Researcher: The target is a putative transcriptional regulator from Phyllobacteriaceae.

Target sequence: MVEDDFDFDDSPEWHGGNTRPLDASAKLVLARALLDLSQRDFAGLLGIPVATLRNWEQRRTEPDAVAKTLIDLIYDDPQGMRDRMARRTAA

Starting nanobody, numbered sequentially along its chain: QVQLVESGGGLVQAGGSLRLSCAASGRISSDSIMGWFRQAPGKERDIVAAILLKDDLTYYADSVKGRFTISRDNAKNTVYLQMNSLKPEDTAVYYCNAKTFDEEDGRYNPSWGQGTQVTVSS

The predicted pose of the binder on its target:
């Protein structure tokens, strides 16, 4: 049976899975999943109410420009940013 | 409930390619994240790539960007990792992971495969 996936083997145009930029919601979800944090703990790390984080992850509200910049920095290096933020906060 | 089976690992020369597959059985909701992690001996398990099932958005660790591609086939409930330009430092056990969201506690609940060995010789 030679039915499986033969058309996808040599597909430079299937960079399509990588061409769409991640939005703030996706970046938050991926970073939090990598750090293995609950929404409550991640919101605490970010210094925001947990309801705000939930709304951003569910795309119910849009983060402002400053928040998007912070989200981009965390997404770029989640563990490094967690370490830096943890050193600046006692909690 | 969710069972994950990896395949496609093996021994390959530096510069070569491998394609890993992860077949999922059971129900995986569209809010789930699937991905690949790897663990070298004596090291922690590190993320390699992930895909958000809701909209097929992808994430890659910096060490694999441009060389690895995560993709999936909704009809077959399977996630793939195409690994090109392999280096000896890519040697590790590669694990498929599915994270399902629990709205009550705000956590993702992980399911893991058994792992598949990838060895890249110099």
């Amino acid at each position: 049976m030679v039915e499986d996936d033969f058309d996808f083997d040599d597909s430079p145009e299937w960079h399509g899975g990588n061409t769409r930029p991640l939005d703030a919601s996706a970046k938050l979800v991926l970073a939090r999943a990598l750090l293995d944090l609950s929404q409550r703990d991640f919101a605490g790390l970010l210094g925001i109410p947990v309801a705000t984080l939930r709304n951003w992850e569910q795309r119910r509200t849009e983060p402002d420009a400053v928040a998007k910049t912070l989200i981009d920095l965390i997404y770029d290096d989640p563990q490094g940013m967690r370490d830096r933020m943890a050193r600046r906060t006692a909690a | 409930q969710v069972q994950l089976v990896e395949s496609g690992g093996g021994l390959v020369q530096a510069g070569g390619s491998l394609r890993l597959s992860c077949a999922a059985s059971g129900r995986i909701s569209s809010d789930s994240i699937m991905g690949w992690f790897r663990q070298a001996p004596g090291k922690e398990r590190d993320i390699v790539a992930a895909i958000l099932l809701k909209d097929d958005l992808t994430y890659y660790a910096d060490s694999v960007k441009g060389r690895f591609t995560i993709s999936r086939d909704n009809a077959k409930n399977t996630v793939y990792l195409q690994m090109n330009s392999l280096k000896p430092e890519d040697t590790a056990v590669y694990y498929c992971n599915a994270k399902t969201f629990d709205e009550e506690d705000g956590r993702y609940n992980p399911s893991w495969g058994q792992g598949t060995q990838v060895t890249v010789s110099s």

Modeller: All the structures are computed, and every binding outcome is a prediction drawn from them rather than a measurement.

Researcher: What does G106S do in the binder's CDR3?

Modeller: It ranks about the same, so the starting design remains the current lead. The glycine's backbone hydrogen-bonds to target R32 and Q39. The serine variant cannot be placed reliably, leaving the fate of those bonds unknown.

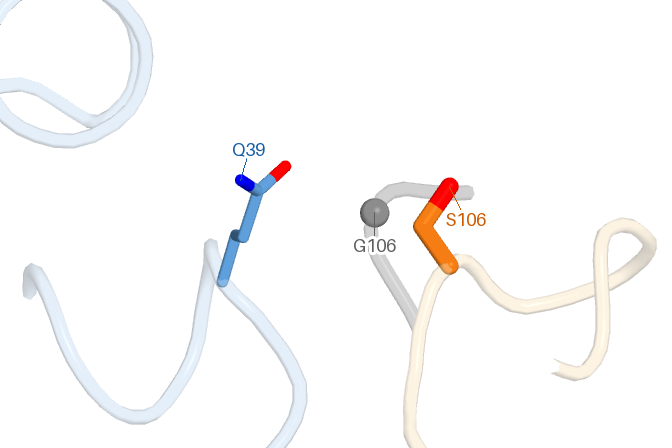
G106S beside target Q39, with the old side chain gray, the new one orange and target residues blue. Each close-up shows one of several predicted models, with close polar atoms joined by dashes; a bond that most other predictions lack is treated as absent in the text.

Researcher: And F101W, in the same loop?

Modeller: That ranks better and becomes the current lead. Phenylalanine only grazes target R32 and Q39, whereas tryptophan rests against both. Its larger ring probably reaches further across these long side chains.

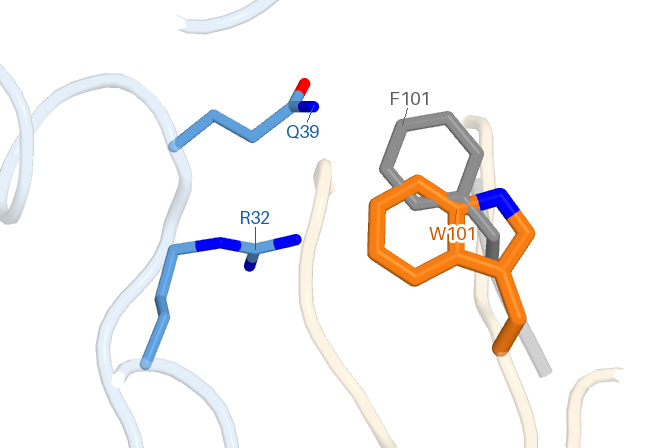
F101W with target R32 and Q39.

Researcher: What about D55Y, D56G and L57Y in CDR2?

Modeller: The ranking holds level, and the current lead stays. In a shifted pose, binder position 55 trades a salt bridge with target R59 for a backbone hydrogen bond to R20. Binder Y57 gains target R20, L22 and a hydrogen bond to R59, but leaves K27 and Y75. Binder G56 makes only faint contact, and W101 loses target Q39. Gains and losses may cancel.

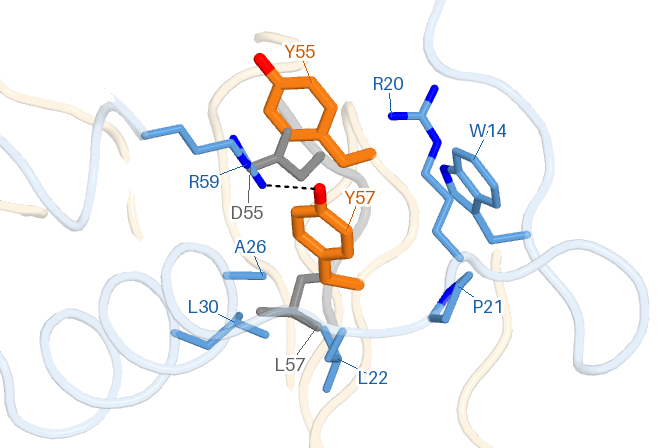
L57Y and D55Y among target R20, L22, A26 and R59.

Researcher: How do A50P, D56N and T58V in CDR2 fare with R107Y in CDR3?

Modeller: They rank worse and are dropped. The pose moves, with binder P50 meeting target L30 and Y107 covering D36 through S38. However, binder N56 has no lasting contact, and position 58 loses its backbone hydrogen bond to target Y75. No single edit can be blamed.

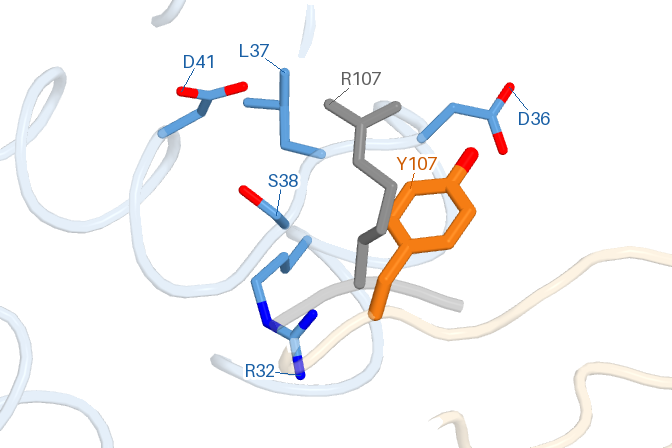
R107Y near target D36, L37 and S38.

Researcher: What happens with I33F in CDR1?

Modeller: This also ranks worse. Isoleucine sits against L30 on the target's helix, while phenylalanine meets A33 instead as the binder shifts. The ring may be too bulky for the original fit.

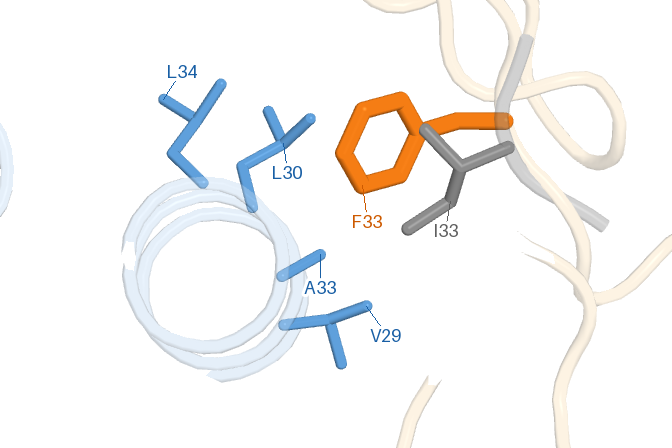
I33F facing target V29, L30, A33 and L34.

Researcher: Suppose CDR2 takes L52N, D55M and L57Q.

Modeller: The ranking is essentially unchanged, so the current lead still carries only F101W. Binder N52 lets go of target A26, M55 cannot keep the salt bridge to target R59, and Q57 lies against target L22 and L30. The shifted framework picks up target P78 and Q79, which may compensate.

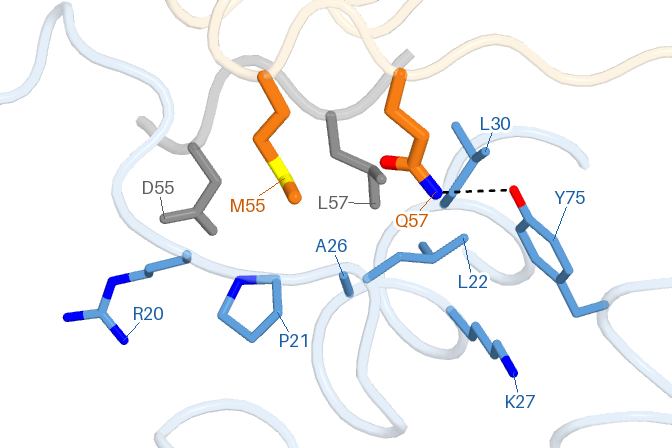
L57Q and D55M near target L22, A26 and L30.

Researcher: And K54L, L57F and T58S in CDR2, plus Y108L in CDR3?

Modeller: Far worse in the ranking, and not kept. Removing binder K54 should ease repulsion from target R59, but the set also replaces binder L57 and Y108, both in contact with the target's helix. No dependable pose emerges, so the cause is unresolved.

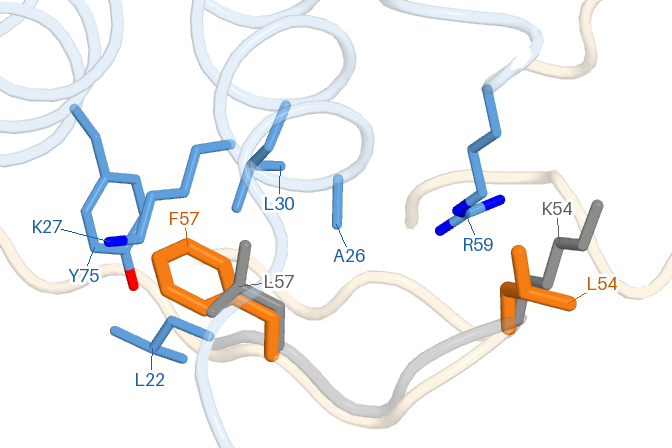
L57F and K54L laid onto the earlier pose, near target A26, L30, R59 and Y75.

Researcher: What about D55Y and L57Y with K99M in CDR3?

Modeller: This set ranks better and becomes the current lead. The pose shifts, and binder Y55 gives up the salt bridge with target R59 to lie against W14. Binder Y57 hydrogen-bonds to the backbone of target P21 and contacts L22 and A26. Binder M99 touches target L34 as well as A33, a greasy patch that plausibly suits methionine more than lysine. Binder R27 and R107 gain salt bridges to target D5 and D36, though G106 loses its bond to R32. The credit belongs to the set.

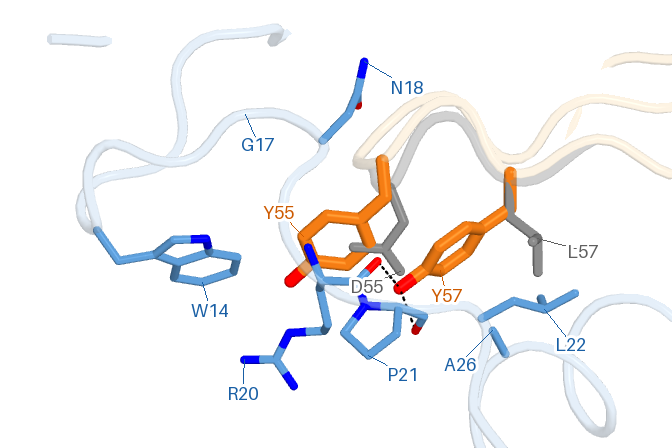
L57Y and D55Y near target W14, P21, L22 and A26, with the old binder laid onto the new pose.

Researcher: How about I28V, Y55S and R107F, one in each CDR?

Modeller: They rank far worse and are discarded. Binder I28 only brushes target F8, but the other edits remove the ring against target W14 and the charge paired with D36. Either loss could matter, though the variant's placement is too uncertain to tell.

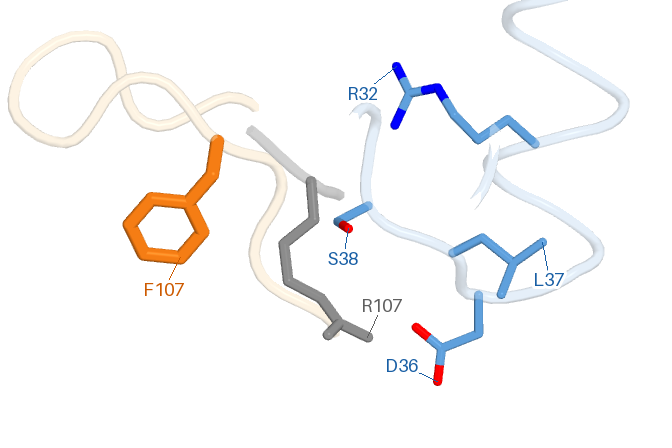
R107F laid onto the earlier pose, near target D36, L37 and S38.

Researcher: And I28S, L53V, Y57F and R107Y, again spread across the CDRs?

Modeller: These rank far worse too, with no trustworthy pose. Binder L53, which contacts target F8, gets shorter. Binder position 57 loses the hydroxyl available to target P21, and 107 loses the charge facing D36. Their separate costs are unknown.

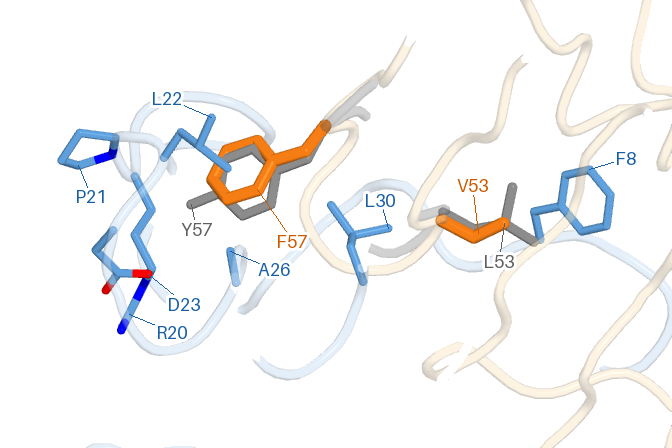
Y57F and L53V laid onto the earlier pose, near target F8, P21, L22 and A26.

Researcher: What does D56G do alone in CDR2?

Modeller: It ranks far better, giving a new current lead. Aspartate hardly reaches target N18, while glycine forms a backbone-to-backbone hydrogen bond with R20. As the pose shifts, binder I51 meets target W14 and L52 meets A26 and V29, although the links to target D5 and Y75 go. Glycine probably permits a turn or close approach that a side chain hinders. The same edit makes no such bond in the earlier trial with D55Y and L57Y, so its benefit seems to depend on context.

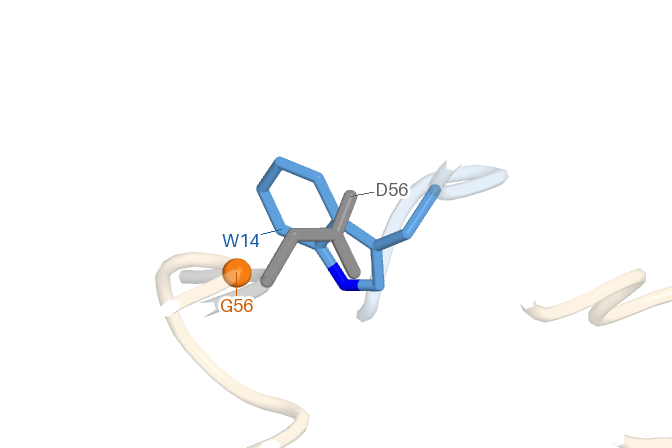
D56G near target W14, with the old binder laid onto the new pose.

Researcher: Next door, what about Y57V?

Modeller: The design ranks far worse, so tyrosine stays. It spans target R20 through D23, plus A26 and R59, and hydrogen-bonds to D23 and R59. Valine keeps only L22 and A26. This pose appears to need both the ring's reach and its polar tip, and new contacts with target L30 elsewhere do not make up for them.

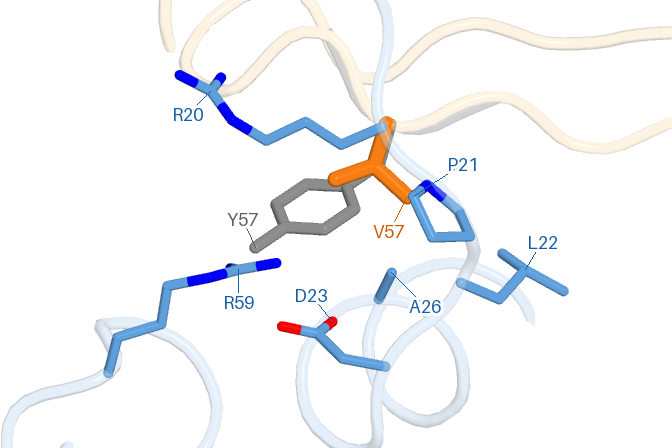
Y57V with target R20, P21, L22, D23, A26 and R59.

Researcher: Now take K54R, T58A and Y59M in CDR2, with N109D in CDR3.

Modeller: Together they rank better, and the current lead takes on all of them. Binder A58 preserves the contact with target T19 and the backbone bond to R20. Binder M59 keeps target L22 but leaves L30 and Y75, while binder I33 and A50 gain L30. Binder R54 remains peripheral, and D109 has no stable partner. A closer fit around target L30 may help, but the contacts do not clearly explain the gain.

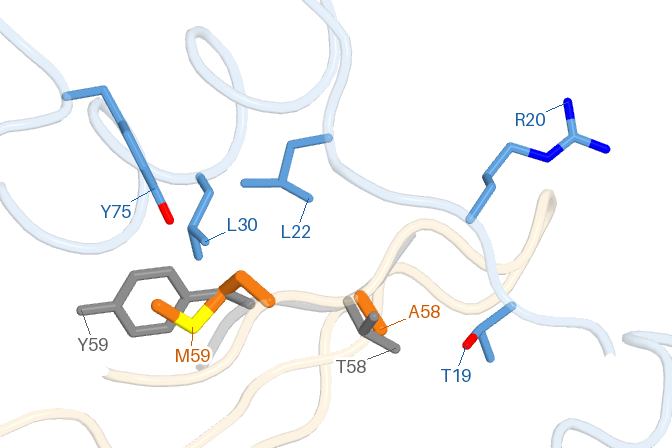
T58A and Y59M near target T19, R20, L22, L30 and Y75.

Researcher: What if G56R, A58R and Y108R put arginines into CDR2 and CDR3?

Modeller: That ranks far worse and is set aside. The binder adopts a different pose, with R56 against target F6 and R58 at target F8 and D9. The backbone pairing with target R20 disappears, and binder position 108 leaves target V29 and A33. The new contacts seem a poor exchange.

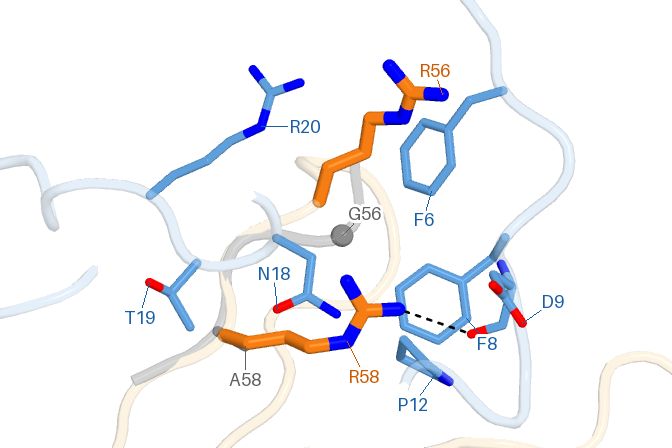
A58R and G56R near target F6, F8, D9 and R20, with the old binder laid onto the new pose.

Researcher: How does L52Y fare in CDR2?

Modeller: It ranks far worse than the current lead. Leucine fits against target A26 and V29, but tyrosine merely skims W14 and V29, and binder A50 loses target L30. The larger ring likely fits this stretch of helix poorly.

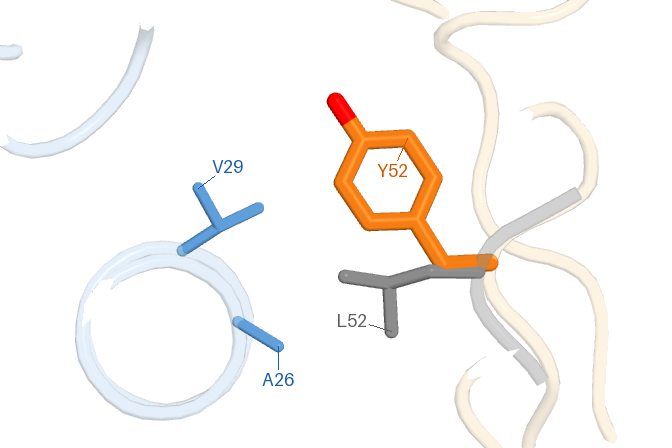
L52Y facing target A26 and V29.

Researcher: And Y108V in CDR3?

Modeller: Again the ranking is far worse. Tyrosine covers target V29 and A33, whereas valine holds no consistent contact. Binder G106 also loses its backbone bond to target Q39, suggesting that the ring helps position the loop.

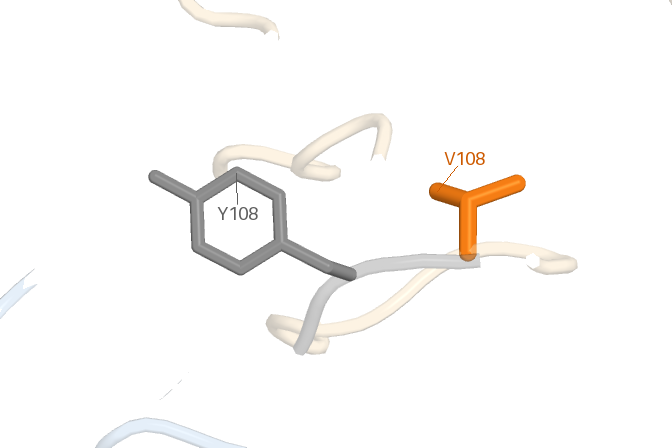
Y108V, with the old binder laid onto the new pose and no target residue close enough to draw.

Researcher: What about G56S in CDR2?

Modeller: It ranks far worse, so glycine is retained. Serine only brushes target W14, and the bond to R20 is lost. The pose shifts, also breaking binder L53's backbone bond to target W14. Even a small side chain seems to disrupt this arrangement.

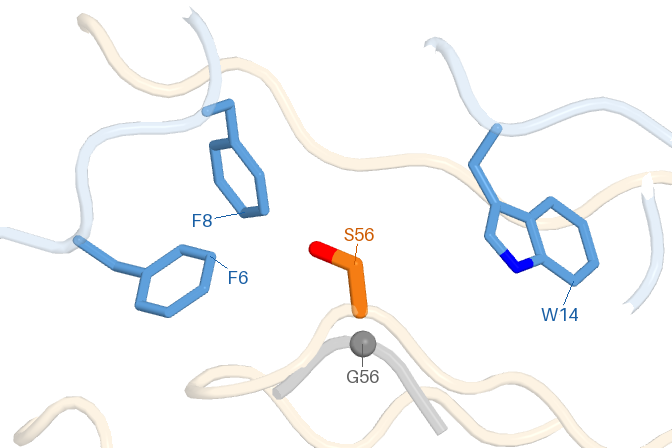
G56S near target F6, F8 and W14, with the old binder laid onto the new pose.

Researcher: Which design comes out best overall?

Modeller: The one carrying K54R, D55Y, D56G, L57Y, T58A, Y59M, K99M, F101W and N109D. It ranks far better than the start, and its interface is predicted with confidence.

Final sequence: QVQLVESGGGLVQAGGSLRLSCAASGRISSDSIMGWFRQAPGKERDIVAAILLRYGYAMYADSVKGRFTISRDNAKNTVYLQMNSLKPEDTAVYYCNAMTWDEEDGRYDPSWGQGTQVTVSS

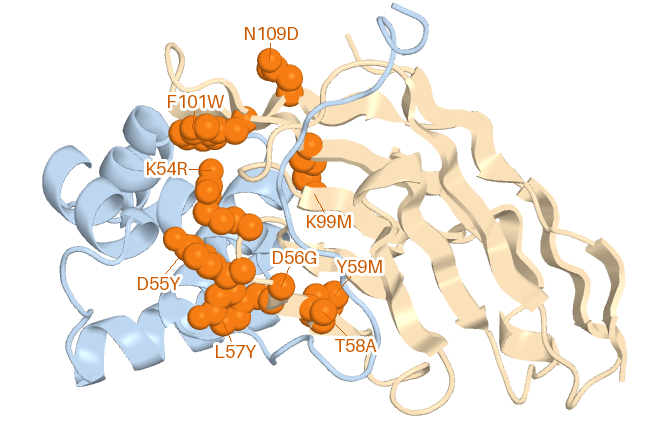
The whole final complex, with the target pale blue, the binder pale orange and side chains that differ from the start as orange spheres.

Researcher: What does this target want from a binder?

Modeller: The predictions favor a binder that grips both the target's loop around W14 to D23 and its helix from A26 to L34. At the loop, they favor glycine at binder position 56, backbone pairing of 56 and 58 with target R20, and tyrosine at 57 reaching target D23 and R59. Binder I51, L53 and framework R72 hold target W14.

Along the helix, they favor compact hydrophobic side chains at binder 33 and 52, and large aromatics at 101 and 108. Binder M99 against target A33 and R107 paired with D36 also fit, though neither is tested alone. The things to avoid are a side chain at binder 56, bulky rings at 33 or 52, and shrinking the tyrosines at 57 or 108 to valine.